# Fitting a helical minibinder to a DUF736 protein

Strands and loops pose a mixed chemical problem for a binder. On this DUF736 domain-containing protein from Hyphomicrobiales, aromatic side chains lie among charged and hydroxyl-bearing ones, so a partner must cover nonpolar surface without stranding polar groups. The binder here has three helices and 65 residues.

Target sequence: MATIGSFTATDNGFTGTIKTLNLYIKAKIVRSQRTSKGAPDFRVLTGDVEIGVGWQRQALDREHAYISVKLDDPSFRAPIYATLAPAQGDDELQLIWSRTLRRQGR

Starting binder: SEEDIEELFELFLETQNEIMARADETGNDESYDEAFDEEEKRFAKEAKKRGFTKKDFDEFLRALA

Co-folded model of the target and the binder:
């Protein structure tokens, strides 16, 4: 697992940074109105460029919420999937990515 | 244990990635709701199959928060 970003809550979503070897950007996660069932709840922006979307989910215990984030841009070789979840305190969230070695058994 | 929690979190992320990639292939919004529902079911099923306890599961949920 790796923390690839750090965000704080705003009135309309979150603001923070995404940092990987190839990405070092300031980003905003802004709430958007769903237009259909399954549509994203958030857009991920850097400046005027949309680089991803997010869905708000309830954790399995139904007491906690997290955001499933997909980052995708023509410059990426493949989409980046991560989870935005509270880390500590009420005002910080971490964007968490994991590289998992493929296990046989699919 | 801490090893069990890390394994559960990695399984959660792996399951999310696989199911989300499949939803992307269909390209419609409704596939994402179905993918998230399937993710929860698959994760719970695999965790139970691997013998994780309710305590391990509760600790995992706190790690998400």
């Amino acid at each position: 697992m790796a923390t690839i970003g750090s965000f704080t809550a705003t009135d309309n979503g979150f603001t923070g940074t995404i940092k990987t070897l190839n990405l070092y950007i300031k980003a905003k996660i802004v709430r958007s109105q769903r237009t259909s069932k399954g549509a994203p709840d958030f857009r991920v922006l850097t400046g005027d460029v949309e680089i991803g979307v997010g869905w708000q989910r309830q954790a399995l215990d139904r007491e906690h919420a997290y955001i499933s984030v997909k980052l995708d841009d023509p410059s990426f070789r493949a989409p980046i999937y991560a989870t935005l979840a509270p880390a500590q305190g009420d005002d910080e969230l971490q964007l968490i990515w994991s590289r998992t070695l493929r296990r046989q058994g699919r | 244990s801490e090893e069990d929690i890390e394994e559960l979190f990695e399984l959660f992320l792996e399951t999310q990635n696989e199911i989300m990639a499949r939803a992307d292939e269909t390209g419609n919004d409704e596939s994402y709701d179905e993918a998230f529902d399937e993710e929860e079911k698959r994760f719970a099923k695999e965790a139970k199959k691997r013998g994780f306890t309710k305590k391990d599961f509760d600790e995992f949920l706190r790690a998400l928060a």

All structures and outcomes below are computed, and none has been tested by experiment.

## The central strands and neighboring loops

The first mutant is F36I/F57Y. Binder Phe36, in helix 2, rests against target Trp55, Arg57 and Ser68, while Phe57, in helix 3, touches target Leu60. Predicted binding is weakened relative to the starting design, which is retained. The mutant has no reliably modelled placement on the target. Branched isoleucine may be a poor substitute for a flat ring, but the added hydroxyl at position 57 could also contribute.

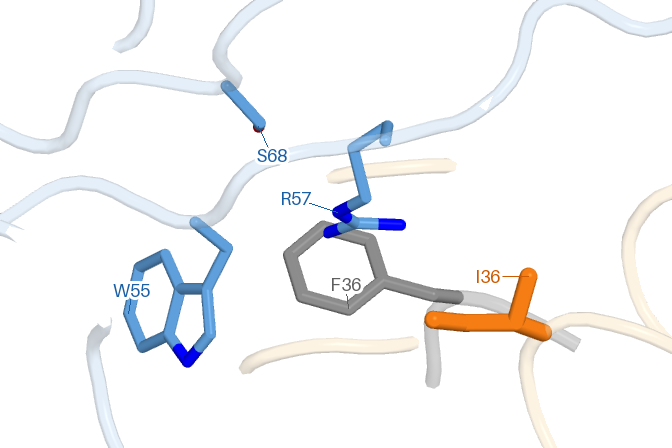
F36I beside target Trp55, Arg57 and Ser68, with the old side chain gray, the new one orange and target residues blue. In every panel, a dashed line is a polar contact in that particular model; the text counts only contacts that most of the models share.

D33T/F36D replaces the same ring along with binder Asp33, which forms a salt bridge to target Arg34, touches Lys37 and hydrogen-bonds to the Gly38 backbone. With this pair applied, binding is presumably reduced, and the starting design stays. The binding position is again uncertain. Threonine cannot form the salt bridge, and aspartate would put a charge against the target's tryptophan, so either could be costly.

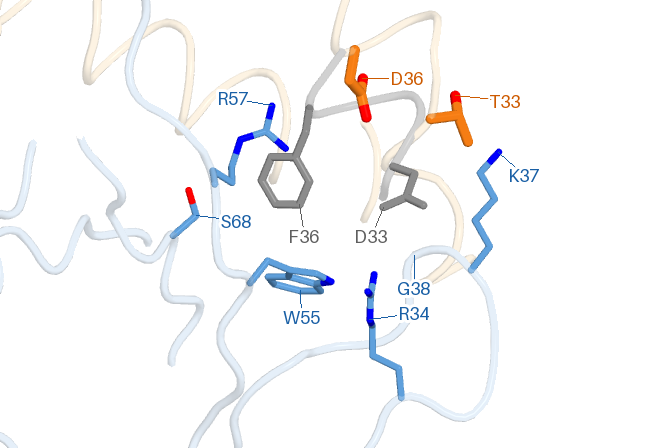
D33T/F36D with target Arg34, Lys37, Gly38, Trp55, Arg57 and Ser68.

D29N/E40Y also alters helix 2. Binder Asp29 hydrogen-bonds to target Ser36 and lies against Gly38 and Ala39, while Glu40 touches target Leu60. The pair makes predicted binding no different and is not kept. The binder shifts: Asn29 meets target Gly38 and Trp55, and Tyr40 still reaches Leu60. Helix 1 trades some contacts for others, and these changes may roughly cancel.

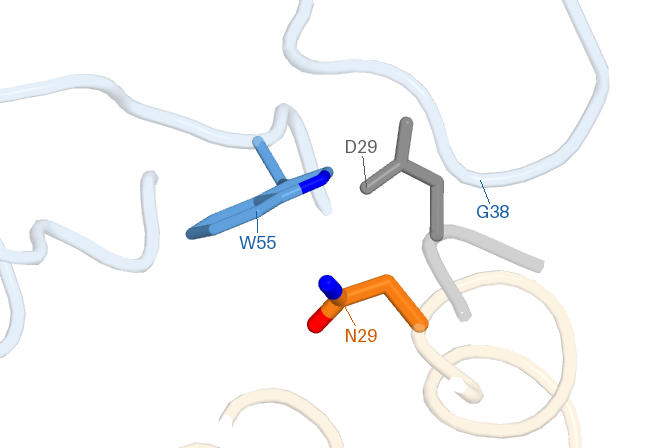
D29N near target Gly38 and Trp55, with the old binder superimposed on the new pose.

R62K replaces a helix 3 arginine that makes no lasting target contact. If it were made, binding would probably be unaffected, so the starting design stands. Lysine keeps the positive charge and likewise finds no steady partner.

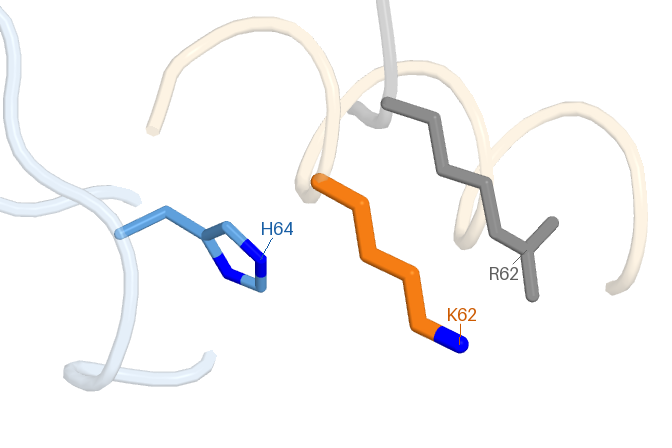
R62K near target His64.

F36L/L61M replaces binder Phe36, over the target's Trp55 patch, and binder Leu61, which touches target Leu60 and Asp61. This mutant is predicted to stick less well than the starting design and is dropped. Its placement cannot be modelled reliably. All three mutants lacking Phe36 share this result, suggesting that hydrophobicity alone cannot replace the ring, although each carries a second replacement.

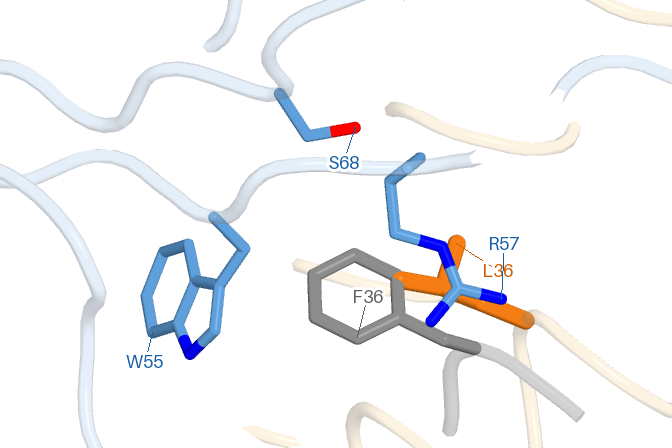
F36L with target Trp55, Arg57 and Ser68.

## The margins of the interface

E6N/F9M lies early in helix 1, where binder Glu6 grazes target Met1 and Phe9 contacts Met1 and Ile96. The pair favors binding in the prediction and gives the best design so far. Both new side chains lie against target Met1, though the Ile96 contact disappears. Binder Asp33 also loses its bonds to target Arg34 and Gly38, and binder Phe57 leaves target Leu60. A neutral amide and a flexible methionine may fit the target's N terminus better, but their contributions cannot be separated.

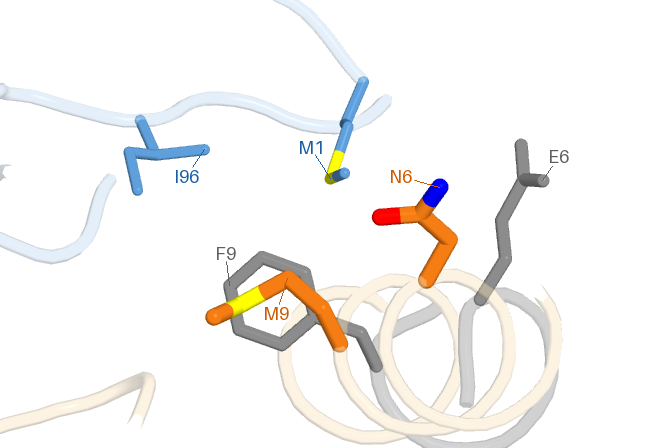
E6N/F9M with target Met1 and Ile96.

R62K is now tested in this background, where binder Arg62 brushes target His64. Predicted binding is unchanged relative to the best design so far, and arginine stays. Lysine makes no lasting contact, so that light touch seems to matter little.

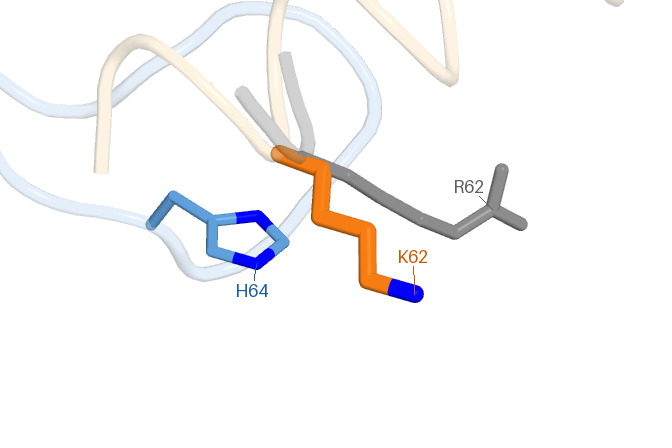
R62K in the E6N/F9M background, near target His64.

D29Y/E40L replaces binder Asp29, at the target's Ser36–Ala39 loop, and Glu40, beside target Leu60. With these replacements, binding is presumably reduced, and they are discarded. No dependable pose emerges. Since the earlier mutant lost both acids without a predicted penalty, shape is a likelier cause than charge, perhaps tyrosine crowding the loop.

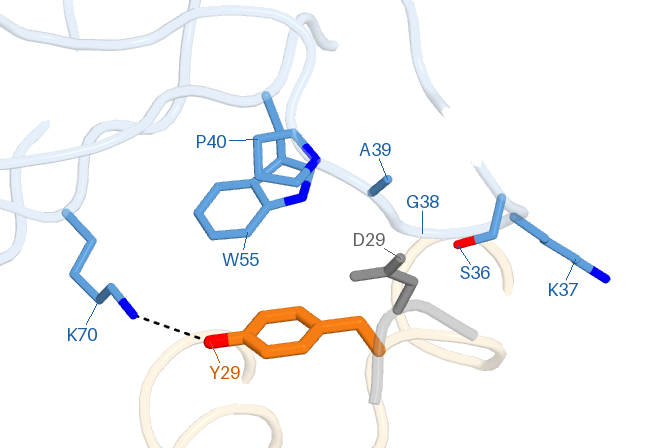
D29Y with target Ser36 through Pro40, Trp55 and Lys70.

E14Q/L61Y changes two helices. Binder Glu14 only skims target Ser98, Arg99 and Leu101, while binder Leu61 contacts target Ala59, Leu60 and Asp61. The pair makes predicted binding stronger, and both replacements are carried forward. Gln14 hydrogen-bonds to target Ser98 and the backbone of Arg99 and Leu101, and also rests against Leu101. Tyr61 covers target Ala59 and Leu60. An amide can donate hydrogen bonds as well as accept them, which plausibly suits exposed backbone, although tyrosine may share the credit.

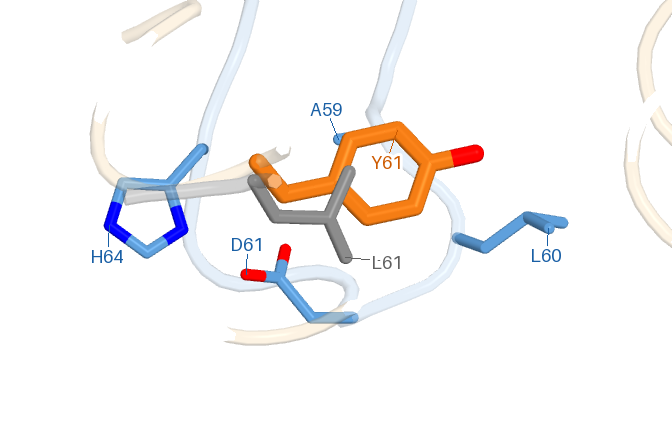
L61Y with target Ala59, Leu60, Asp61 and His64.

## The face of helix 1

F12E/E40S replaces binder Phe12, which lies against target Tyr66 and Thr83, and Glu40, still next to target Leu60. If these changes were made, binding would probably be compromised, so the best design so far stays. Glu12 hydrogen-bonds to target Tyr66 and Ser40 to target Arg57, whose salt bridge passes from binder Asp37 to Glu39. The new polar bonds may not repay the lost aromatic packing.

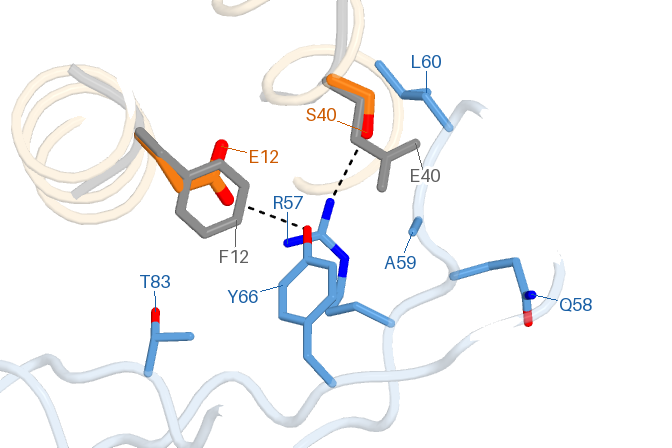
F12E/E40S with target Arg57, Leu60, Tyr66 and Thr83.

L13F replaces the binder leucine that contacts target Met1 and Ser98. The mutant is predicted to stick far less well than the best design so far and is rejected. Phe13 additionally reaches target Thr83 and Ile96, but binder Asn6 leaves target Met1 and binder Asp37 loses its salt bridge to target Arg57. The larger ring probably wedges the partners out of register: touching more residues need not mean fitting better.

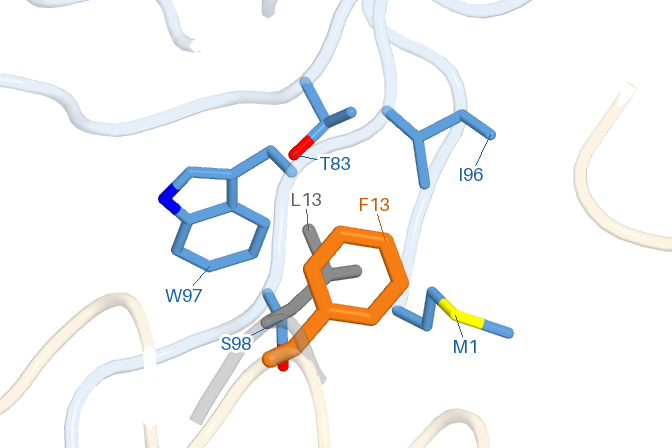
L13F with target Met1, Thr83, Ile96, Trp97 and Ser98.

N17Y lies one turn along, where binder Asn17 hydrogen-bonds to target Thr100 and the Ser98 backbone. This replacement disfavors predicted binding and is not kept. Tyr17 lies against target Tyr81 and Thr100 without either hydrogen bond, and binder Gln14 loses its hold on target Leu101. The compact amide apparently serves this loop better than a ring.

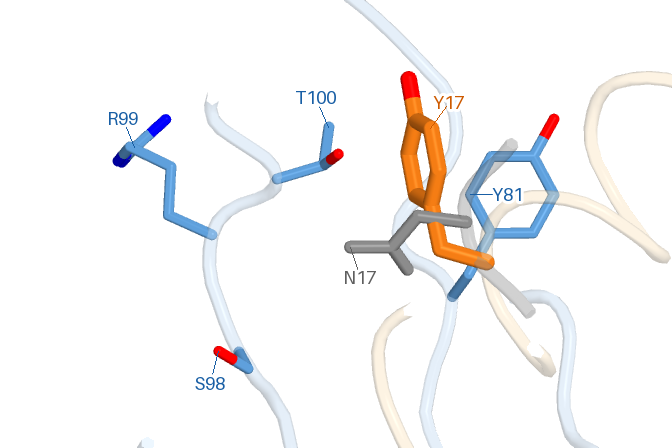
N17Y with target Tyr81, Ser98, Arg99 and Thr100.

## Around target Tyr66, His64 and Trp55

E39L replaces a helix 2 glutamate with no steady target partner. Predicted binding is improved relative to the best design so far, and leucine is adopted. Leu39 only brushes target Tyr66. Meanwhile binder Asp33 switches its salt bridge from target Lys37 to Arg57, binder Ala21 meets target Tyr81, and binder Glu40 meets target Ala59. The benefit may lie in this resettling, or in a less polar neighbor for the target's tyrosine.

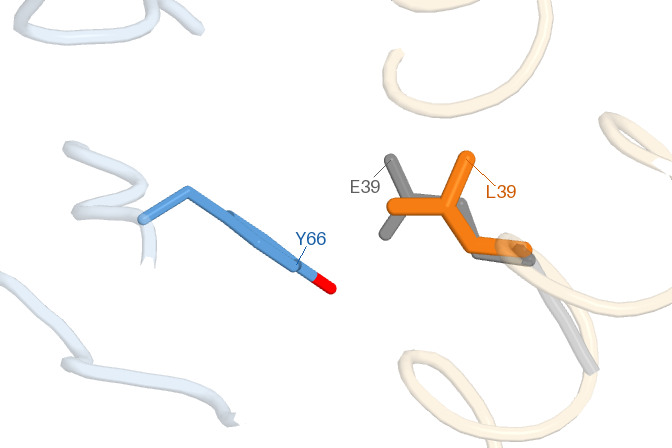
E39L beside target Tyr66.

A65S changes the binder's terminal alanine, which touches target His64. With it applied, binding is presumably enhanced, and serine is carried forward. Ser65 touches the same histidine with no new hydrogen bond, so the contacts do not explain the gain.

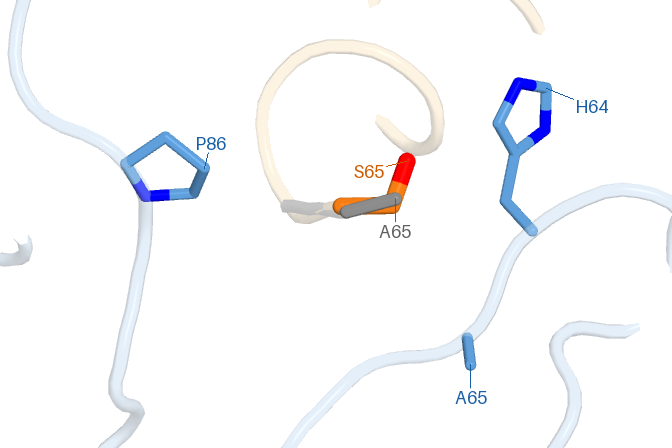
Binder replacement A65S with target His64, Ala65 and Pro86.

E40G/D58K removes two acids. Binder Glu40 now contacts target Ala59, Leu60 and Tyr66, hydrogen-bonding to Tyr66 and the Leu60 backbone, while binder Asp58 sits near the like charge of target Asp61. The pair makes predicted binding stronger, and both are kept. Gly40 just grazes target Leu60, and Lys58 lightly touches target Glu63 and His64. Binder Leu39 settles against target Tyr66, and binder Tyr61 reaches target Asp61. Relief of repulsion and extra room for neighbors are both plausible causes, and neither is tested alone.

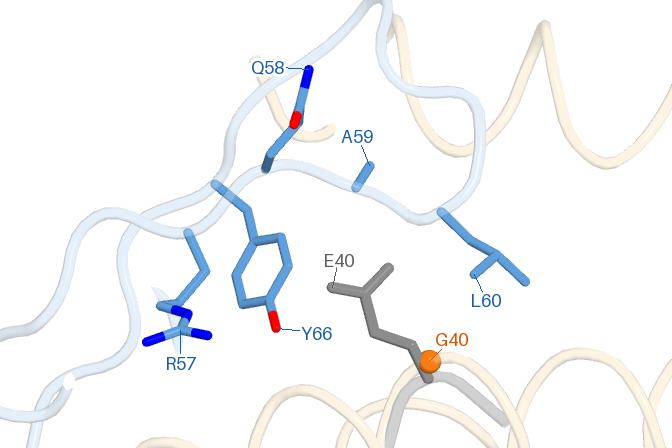
E40G with target Arg57, Gln58, Ala59, Leu60 and Tyr66.

T15I/K49Q replaces binder residues in helices 1 and 2 that have no lasting target contact. If it were made, binding would probably be unaffected, so the best design so far remains. Binder Met9 gains contact with target Ile96, but neither new side chain engages the target, which likely explains the neutral result.

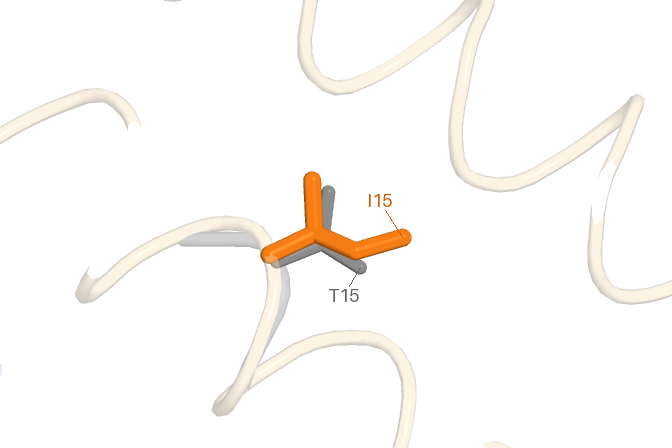
T15I, with no target residue close enough to be drawn.

Y32K replaces a helix 2 tyrosine that lies against target Trp55 and hydrogen-bonds to Lys70. The mutant is predicted to stick less well than the best design so far and is set aside. Lys32 touches target Gly38 and Trp55 but brings its positive charge close to Lys70. Binder Ala21 and Asp24 lose their packing against target Tyr81, and binder Phe36 leaves target Tyr66. Repulsion and the missing ring probably loosen the surrounding interface.

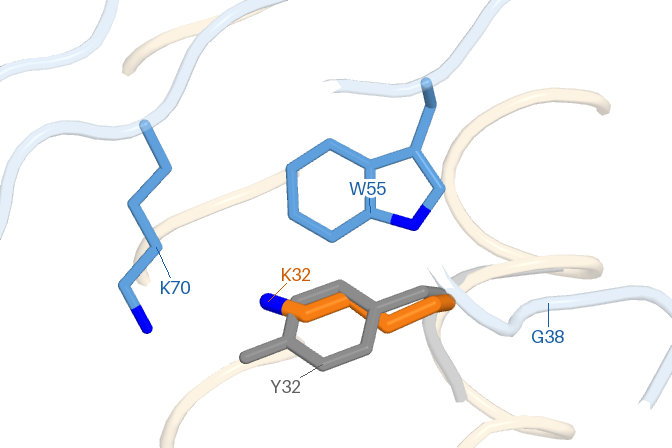
Y32K with target Gly38, Trp55 and Lys70.

## What the target asks of a binder

The best design overall carries E6N/F9M/E14Q/E39L/E40G/D58K/L61Y/A65S. Its interface is modelled with confidence, and its predicted binding is far better than that of the starting design.

Final binder: SEEDINELMELFLQTQNEIMARADETGNDESYDEAFDELGKRFAKEAKKRGFTKKDFKEFYRALS

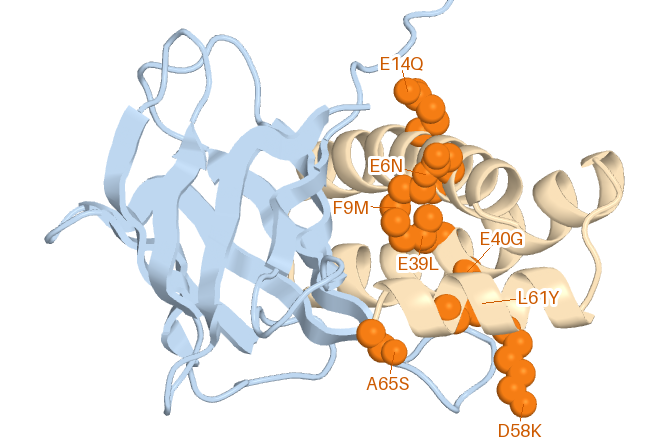
The final complex, with the target pale blue, the binder pale orange and side chains that differ from the start shown as orange spheres.

The predictions favor a nonpolar center with closely fitted side chains. Binder Tyr32 and Phe36 join Met20 over target Trp55, while binder Phe12 and Leu39 meet target Tyr66. Binder Leu13, with Asn6 and Met9, covers target Met1. Among the rings, only Tyr32 is tested alone, so the case for the two phenylalanines rests on double mutants.

Around this center, the predictions favor amides at binder positions 14 and 17, bonding to the target's Ser98–Leu101 loop. The final model also retains several residues never replaced alone: binder Gln16 bonds to target Ser68 and Thr83, binder Asp24 pairs with target Lys70, and binder Asp33 and Asp37 pair with target Arg57. Near the target's Ala59–His64 loop, the favored binder combination is Gly40, Lys58, Tyr61 and Ser65.

The predictions argue against large rings at binder positions 13 and 17, positive charge beside target Lys70 and, less certainly, giving up the rings at 12 and 36 or adding one at 29. The replacements tried at binder positions 15, 49 and 62 offer no predicted gain.